# A minibinder against a 16S rRNA dimethyltransferase

The target was the 16S rRNA (adenine1518-N6/adenine1519-N6)-dimethyltransferase from Hyphomicrobiales.

Target sequence, possibly a single domain: MFQREVAKRITATPHSPHYGRLSVLIGWRAIAKIAFDVPPQAFTPIPKVTSSVVHIIPRPQPLSCSTQKLSLVTKAAFGQKRKMLRQSLKTIGGEILLEKSGIDGTRRAETLSISEFVSLANLVI

Starting minibinder, 66 residues: NREARNEVMRMLPRIINIIYDLMQELEEAEDGGGDEDEKKRIKRILDDAYDIMLFLLSILGRMAAQ

Predicted complex (target, then binder):
Amino acid sequence: MFQREVAKRITATPHSPHYGRLSVLIGWRAIAKIAFDVPPQAFTPIPKVTSSVVHIIPRPQPLSCSTQKLSLVTKAAFGQKRKMLRQSLKTIGGEILLEKSGIDGTRRAETLSISEFVSLANLVI
Amino acid sequence: NREARNEVMRMLPRIINIIYDLMQELEEAEDGGGDEDEKKRIKRILDDAYDIMLFLLSILGRMAAQ
Repeated sequence: MFQREVAKRITATPHSPHYGRLSVLIGWRAIAKIAFDVPPQAFTPIPKVTSSVVHIIPRPQPLSCSTQKLSLVTKAAFGQKRKMLRQSLKTIGGEILLEKSGIDGTRRAETLSISEFVSLANLVI
Repeated sequence: NREARNEVMRMLPRIINIIYDLMQELEEAEDGGGDEDEKKRIKRILDDAYDIMLFLLSILGRMAAQ
């Protein structure tokens, strides 16, 4: 069981305000869906927030990439708030990665699919 | 094996909650003018927590592919 805010992050899809590094890394290896919410009044002591039950199923065939490289790319991409990818990925040679992947460097990390992040990761040397 | 899968499924929510709490702690330190050593400590712990989560997910993925 998670706080609803955590549940939203681990189940979020691109363009969601909750989509971030946690969403990409979990979504790469698993399918996560909110099953139902639990109101705060169901607990003692009463927490300040709603809780959610999340169903997590591992993907039998996740997109192939190095864990270390995907972790590196997502850390850089989401590490600088409100920055376009060509700026946030500078520290890891992102201009070459963006060119080779065909991903528009003016996009923000929140708009990239998991498969787009995997494409960037597979180009990291 | 069934016991290893159950252990991973028990640990995974705990590490995800730790990651979220560290993310909130880092945000507060950045907003509240926390010193650079504290921010660096939080970032290092956060990196380790993500590595643990990714390790657990890799174990779970191997079990699903059996």

All structures, and the effect of every change on binding, were computed rather than measured.

## The polar rim and the middle of helix 2

The first variant combined M23D and S58A. The binder's Met23, in helix 1, had only grazed target Arg9, as Ser58 in helix 2 had grazed target Arg29. Predicted affinity after these changes improved. Asp23 found no stable partner and Ala58 remained marginal, but binder Asp31 gained a salt bridge to target Lys81. Added negative charge may have suited this basic region, and alanine favors helices, though the effects were not separated. This variant became the baseline.

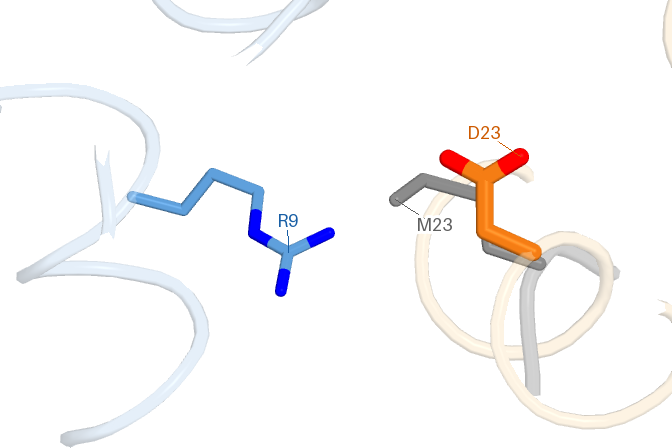
M23D beside target Arg9, with the old side chain in gray, the new one in orange and the target residue in blue. Only one of the repeated predictions is pictured each time, with dashes for its possible hydrogen bonds; the discussion ignores those that don't recur across predictions.

E27M and L54R replaced a glutamate paired with target Lys81 and a leucine resting against target Leu25 and Thr67. Against the baseline, the computed outcome was strongly negative for binding. Met27 scarcely reached the lysine, Arg54 lay against target Thr67 and Gln68, and binder Met53 and Leu57 both lost target Ile26. Despite some new contacts elsewhere, removing a salt bridge while placing a charge beside a nonpolar patch was probably costly.

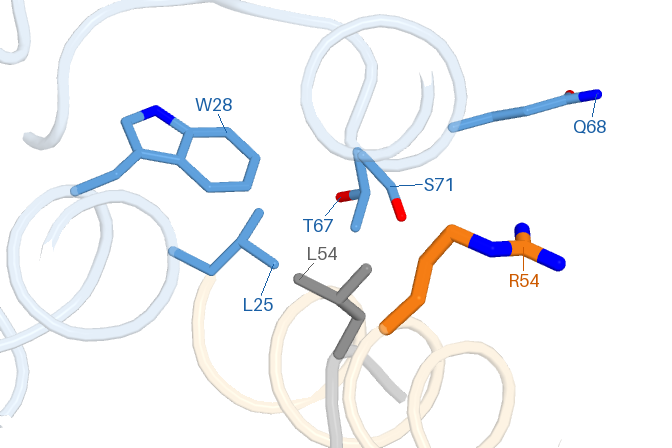
L54R with target Leu25, Trp28, Thr67, Gln68 and Ser71.

E27Y and D47Q altered the binder acids that paired with target Lys81 and Lys75, respectively. Under these changes, modelled affinity held steady, and the baseline was kept. Tyr27 leaned on target Lys81, while Gln47 only brushed target Arg21, Ser71 and Lys75. These salt bridges appeared dispensable, perhaps because water competes well for exposed charges.

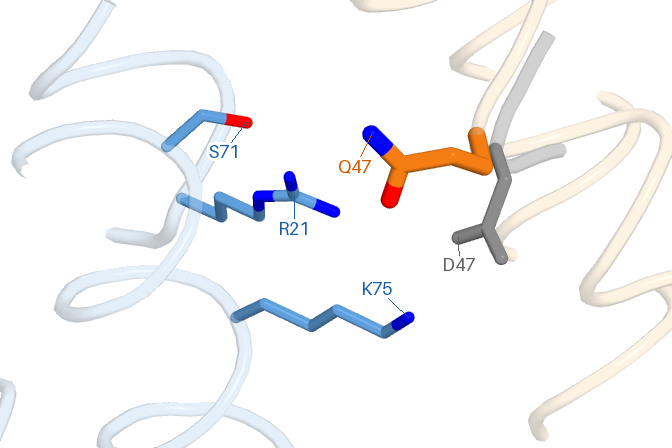
D47Q near target Arg21, Ser71 and Lys75.

L54G and L60I changed two binder leucines, the first lying against target Leu25 and Thr67 and the second against target Pro58. Predicted affinity was greatly reduced. Ile60 kept the proline contact, but Gly54 hardly reached target Thr67, and binder Asp31 lost its salt bridge. Glycine offers no side chain for packing and destabilizes helices, which could explain the loss, although isoleucine may have contributed.

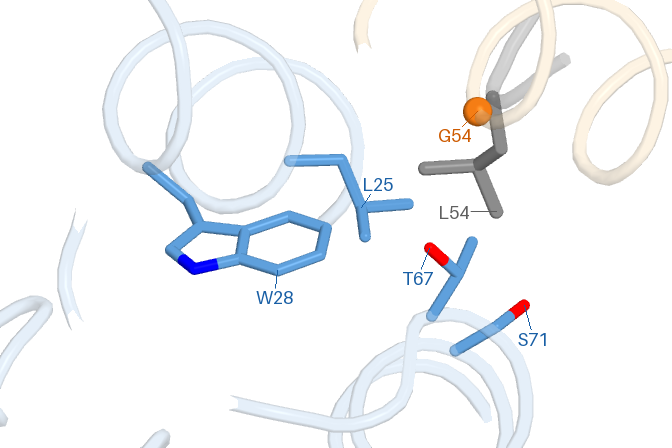
L54G with target Leu25, Trp28, Thr67 and Ser71.

## The central hydrophobic patch and its flanks

The next variant carried Y50S and L57F. The binder's Tyr50 had covered target Arg21, Leu22 and Leu25, and its Leu57 had met target Ile26 and Arg29. The computed effect on binding was negative. Ser50 hydrogen-bonded to target Arg21 but left the leucines, Phe57 extended its reach to target Ala30 and Ile56, and binder Ala64 lost target Pro58. The added phenyl ring apparently could not make up for the packing lost elsewhere.

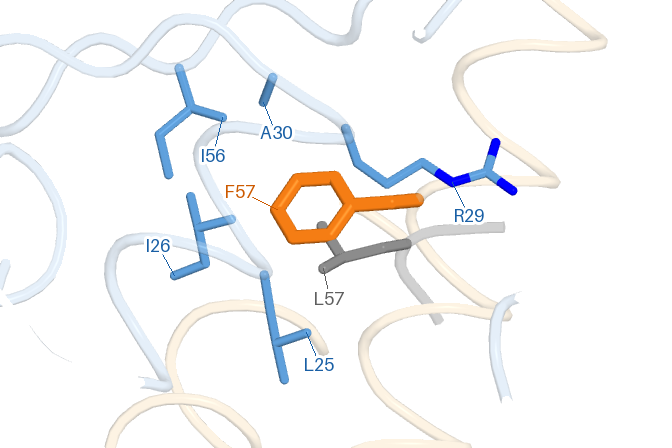
L57F among target Leu25, Ile26, Arg29, Ala30 and Ile56.

M53I and L57Y replaced the methionine spanning target Leu22, Leu25 and Ile26 and the leucine beside target Ile26 and Arg29. Expected affinity fell sharply. Ile53 merely grazed target Leu22. Tyr57 lay against target Leu25, Trp28 and Arg29 and hydrogen-bonded to the Leu25 backbone, while binder Leu60 and Ala64 both left target Pro58. A shorter, branched residue one turn from a bulky ring may have shifted helix 2.

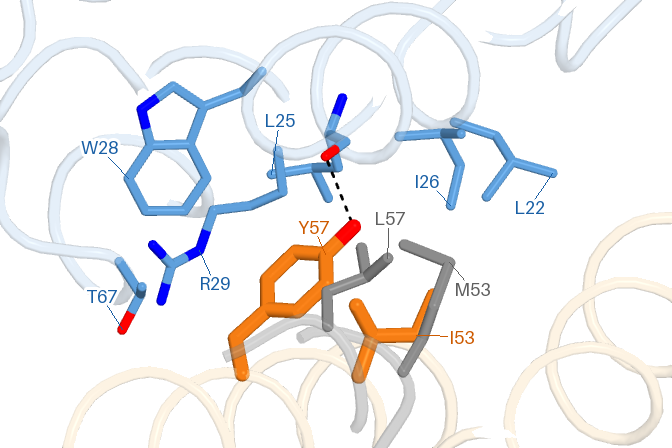
L57Y and M53I with target Leu22, Leu25, Ile26, Trp28 and Arg29.

I16M was paired with E27Y. In the baseline, binder Ile16 sat against target Phe2 and Ile26, and binder Glu27 bridged to target Lys81. Predicted affinity afterwards was much lower. Met16 kept those partners and also reached target Ile10, but binder Asn17 moved from target Phe2 to Gln3, and neither Tyr27 nor Asp31 of the binder held the lysine. Because E27Y had been tolerated alongside D47Q, the longer, more flexible methionine was the likelier cause.

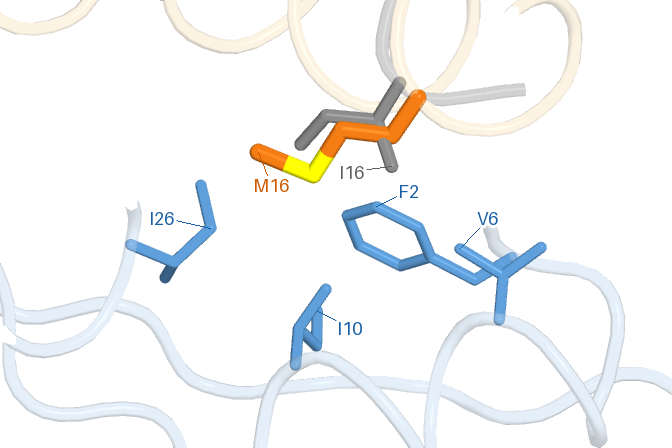
I16M among target Phe2, Val6, Ile10 and Ile26.

D23P and L60Q replaced an aspartate with no lasting target contact and the leucine on target Pro58. Relative to the baseline, the computed outcome was unfavorable. Gln60 still met the proline and Pro23 remained unengaged, but binder Glu27 and Asp31 both lost their bridges to target Lys81. Proline may have distorted helix 1 just before these acids, and glutamine may have been a poorer partner for a nonpolar ring.

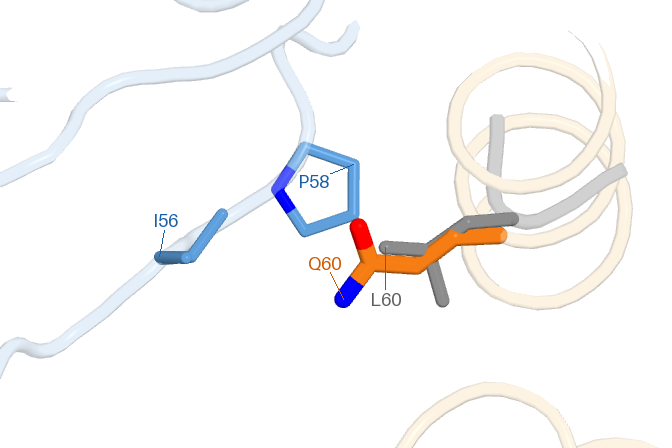
L60Q beside target Ile56 and Pro58.

I16L and L57R changed binder residues that shared target Ile26, with Ile16 also touching target Phe2 and Leu57 target Arg29. Modelled affinity dropped steeply. No reliable binding arrangement emerged, so new contacts could not be assigned. Arginine would plausibly be unwelcome on a hydrophobic surface beside another arginine, and leucine's different branching may also have mattered.

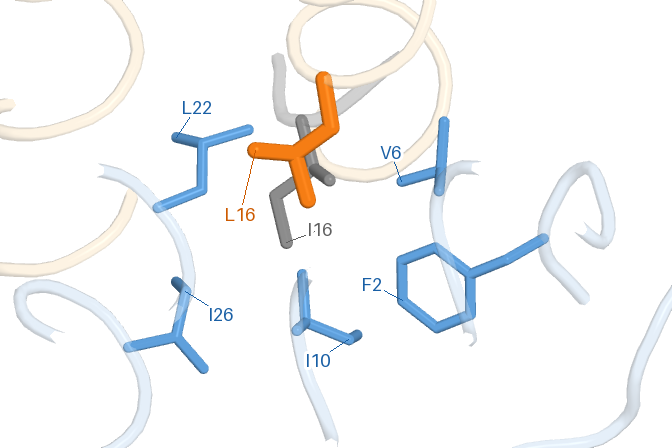
I16L with target Phe2, Val6, Ile10, Leu22 and Ile26.

D23P was then combined with Y50D, replacing the unengaged aspartate and the tyrosine over target Arg21, Leu22 and Leu25. Predicted affinity was severely reduced, and the binder could not be placed with confidence. Setting a small acid against the target's leucines probably compounded any strain from proline in the helix.

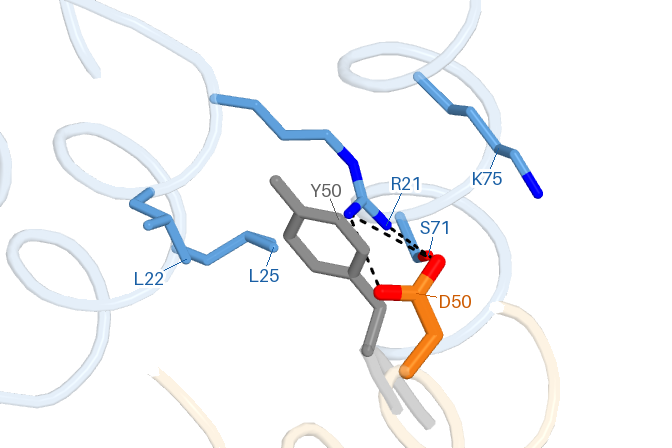
Y50D with target Arg21, Leu22, Leu25, Ser71 and Lys75.

## Around target Phe2 and the outer surface

N17V and I59T changed an asparagine lying against target Phe2 and an isoleucine that had no regular target partner. The computed outcome was positive for binding, and both changes entered the baseline. Val17 stayed on the phenylalanine, and Thr59 remained out of contact. A nonpolar side chain may have suited the aromatic ring better, but the contacts alone did not explain the gain.

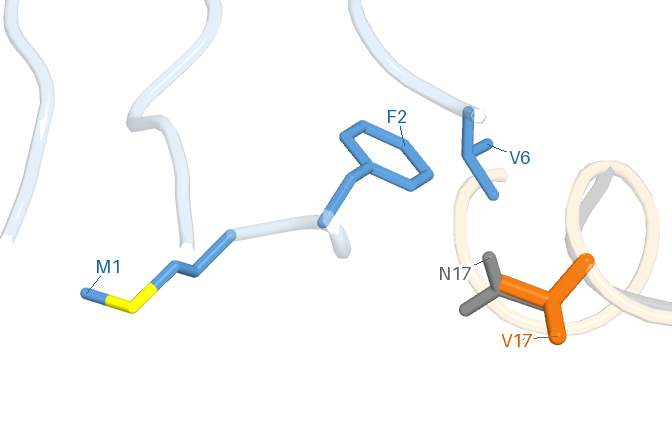
N17V near target Met1, Phe2 and Val6.

G32R and D51A affected a glycine without stable target contacts and an aspartate that brushed target Ser71. Expected affinity stayed about level, and neither change was retained. Neither new residue engaged the target, consistent with both positions being peripheral.

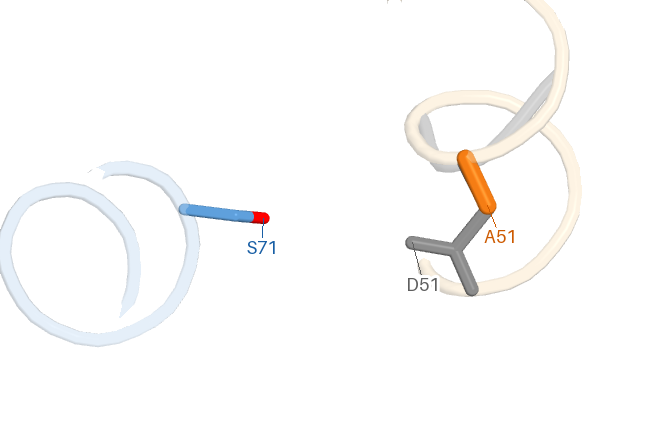
D51A beside target Ser71.

E27D shortened the acid paired with target Lys81, while E36R reversed a charge that had no consistent target partner. Predicted affinity was essentially unchanged, so the baseline stood. Asp27 lay against the lysine and preserved the salt bridge, suggesting that the flexible lysine could accommodate either acid. Binder Arg36 remained uninvolved.

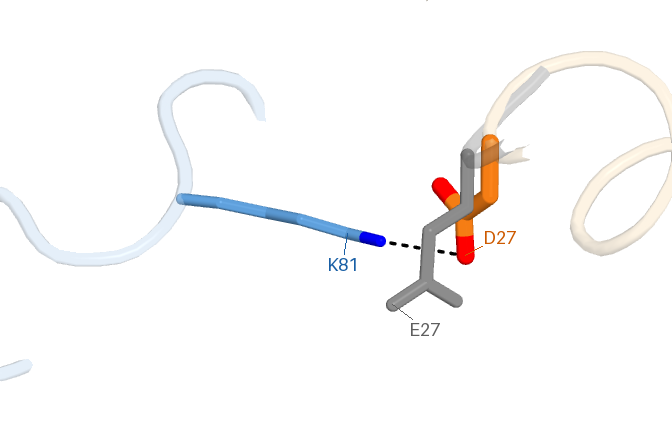
E27D beside target Lys81.

## The inner faces of the two helices

G32R was next paired with M53L, changing the noncontacting glycine and the methionine across target Leu22, Leu25 and Ile26. Computed binding was weaker than for the baseline. Arg32 again had no partner, and Leu53 retained only target Leu25. Since G32R had been tolerated with D51A, the loss probably arose because leucine, like isoleucine before it, lacked methionine's reach.

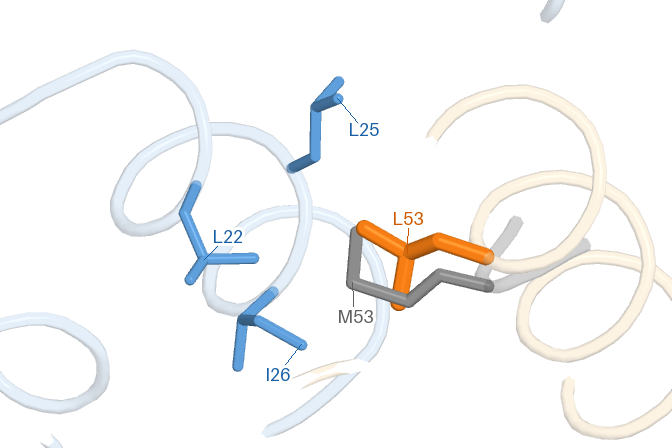
M53L with target Leu22, Leu25 and Ile26.

I16Q and D23K replaced the isoleucine on target Phe2 and Ile26 and an aspartate that, in this baseline, lightly touched target Arg9. Under these changes, predicted affinity went down markedly, and no dependable model of the complex was obtained. Burial of a polar amide and repulsion between lysine and arginine were both plausible causes.

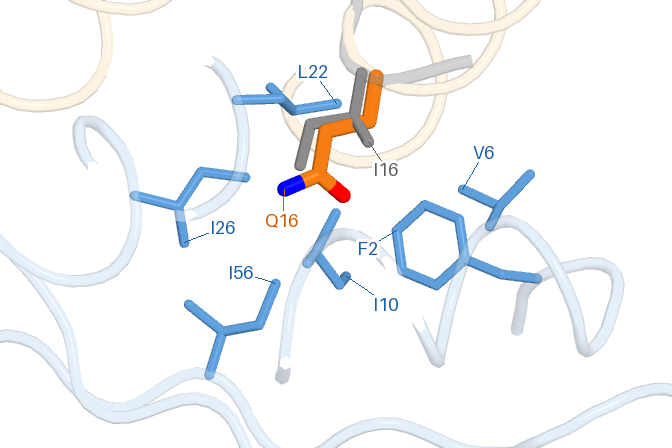
I16Q, with the variant superimposed on the earlier design's pose, among target Phe2, Val6, Ile10, Leu22, Ile26 and Ile56.

N1S and P13S changed the binder's first residue, which made no persistent target contact, and a helix 1 proline against target Phe2. Predicted affinity improved, and both changes were carried forward. Ser1 remained free, Ser13 kept the phenylalanine contact, and binder Met9 now met target Ile56. Removing proline may have let the helix settle more regularly against the target, although neither change was tested alone.

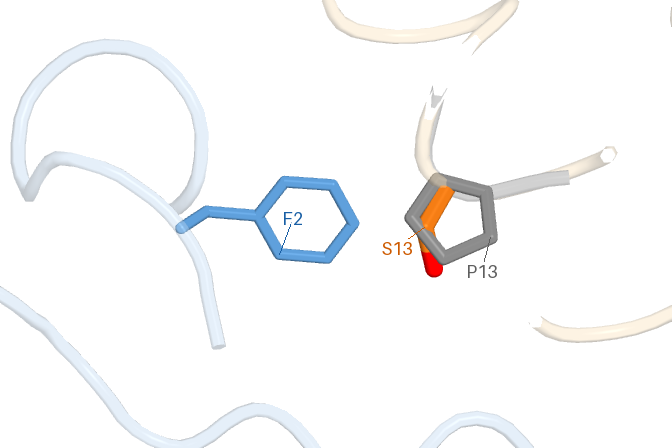
P13S beside target Phe2.

## The interface as a whole

The best design carried N1S, P13S, N17V, M23D, S58A and I59T. It was predicted to bind far better than the starting design, and its interface was modelled with confidence.

Final sequence: SREARNEVMRMLSRIIVIIYDLDQELEEAEDGGGDEDEKKRIKRILDDAYDIMLFLLATLGRMAAQ

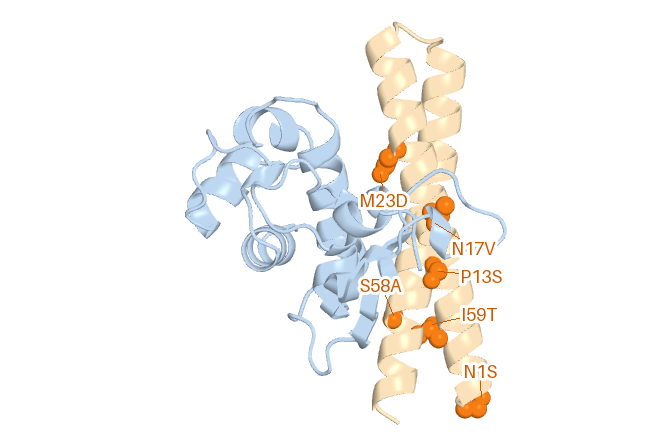
The final complex, with the target in pale blue, the binder in pale orange and side chains that differ from the start as orange spheres.

The predictions favored a closely fitted hydrophobic face over target Phe2, Leu22, Leu25 and Ile26. On the binder, this meant branched Ile16, aromatic Tyr50, long and flexible Met53, and leucines at 54 and 57. Every variant that altered one of these fared worse, even with conservative substitutions, although each also carried a second change. Binder Ser13 and Val17 flanked target Phe2, Met9 met target Ile56, and Leu60 and Ala64 covered target Pro58. Binder Ile19 (on target Leu22) and Tyr20 (on target Glu5, Val6 and Arg9) were never varied.

The rim appeared more permissive. Binder Asp31 and Asp47 paired with target Lys81 and Lys75 in the final model, but positions 27 and 47 tolerated some substitutions. Overall, the predictions favored preserving the core and refining its edges, while avoiding polar or charged replacements in the core, aromatic rings at 57, and proline or glycine within the contacting helices.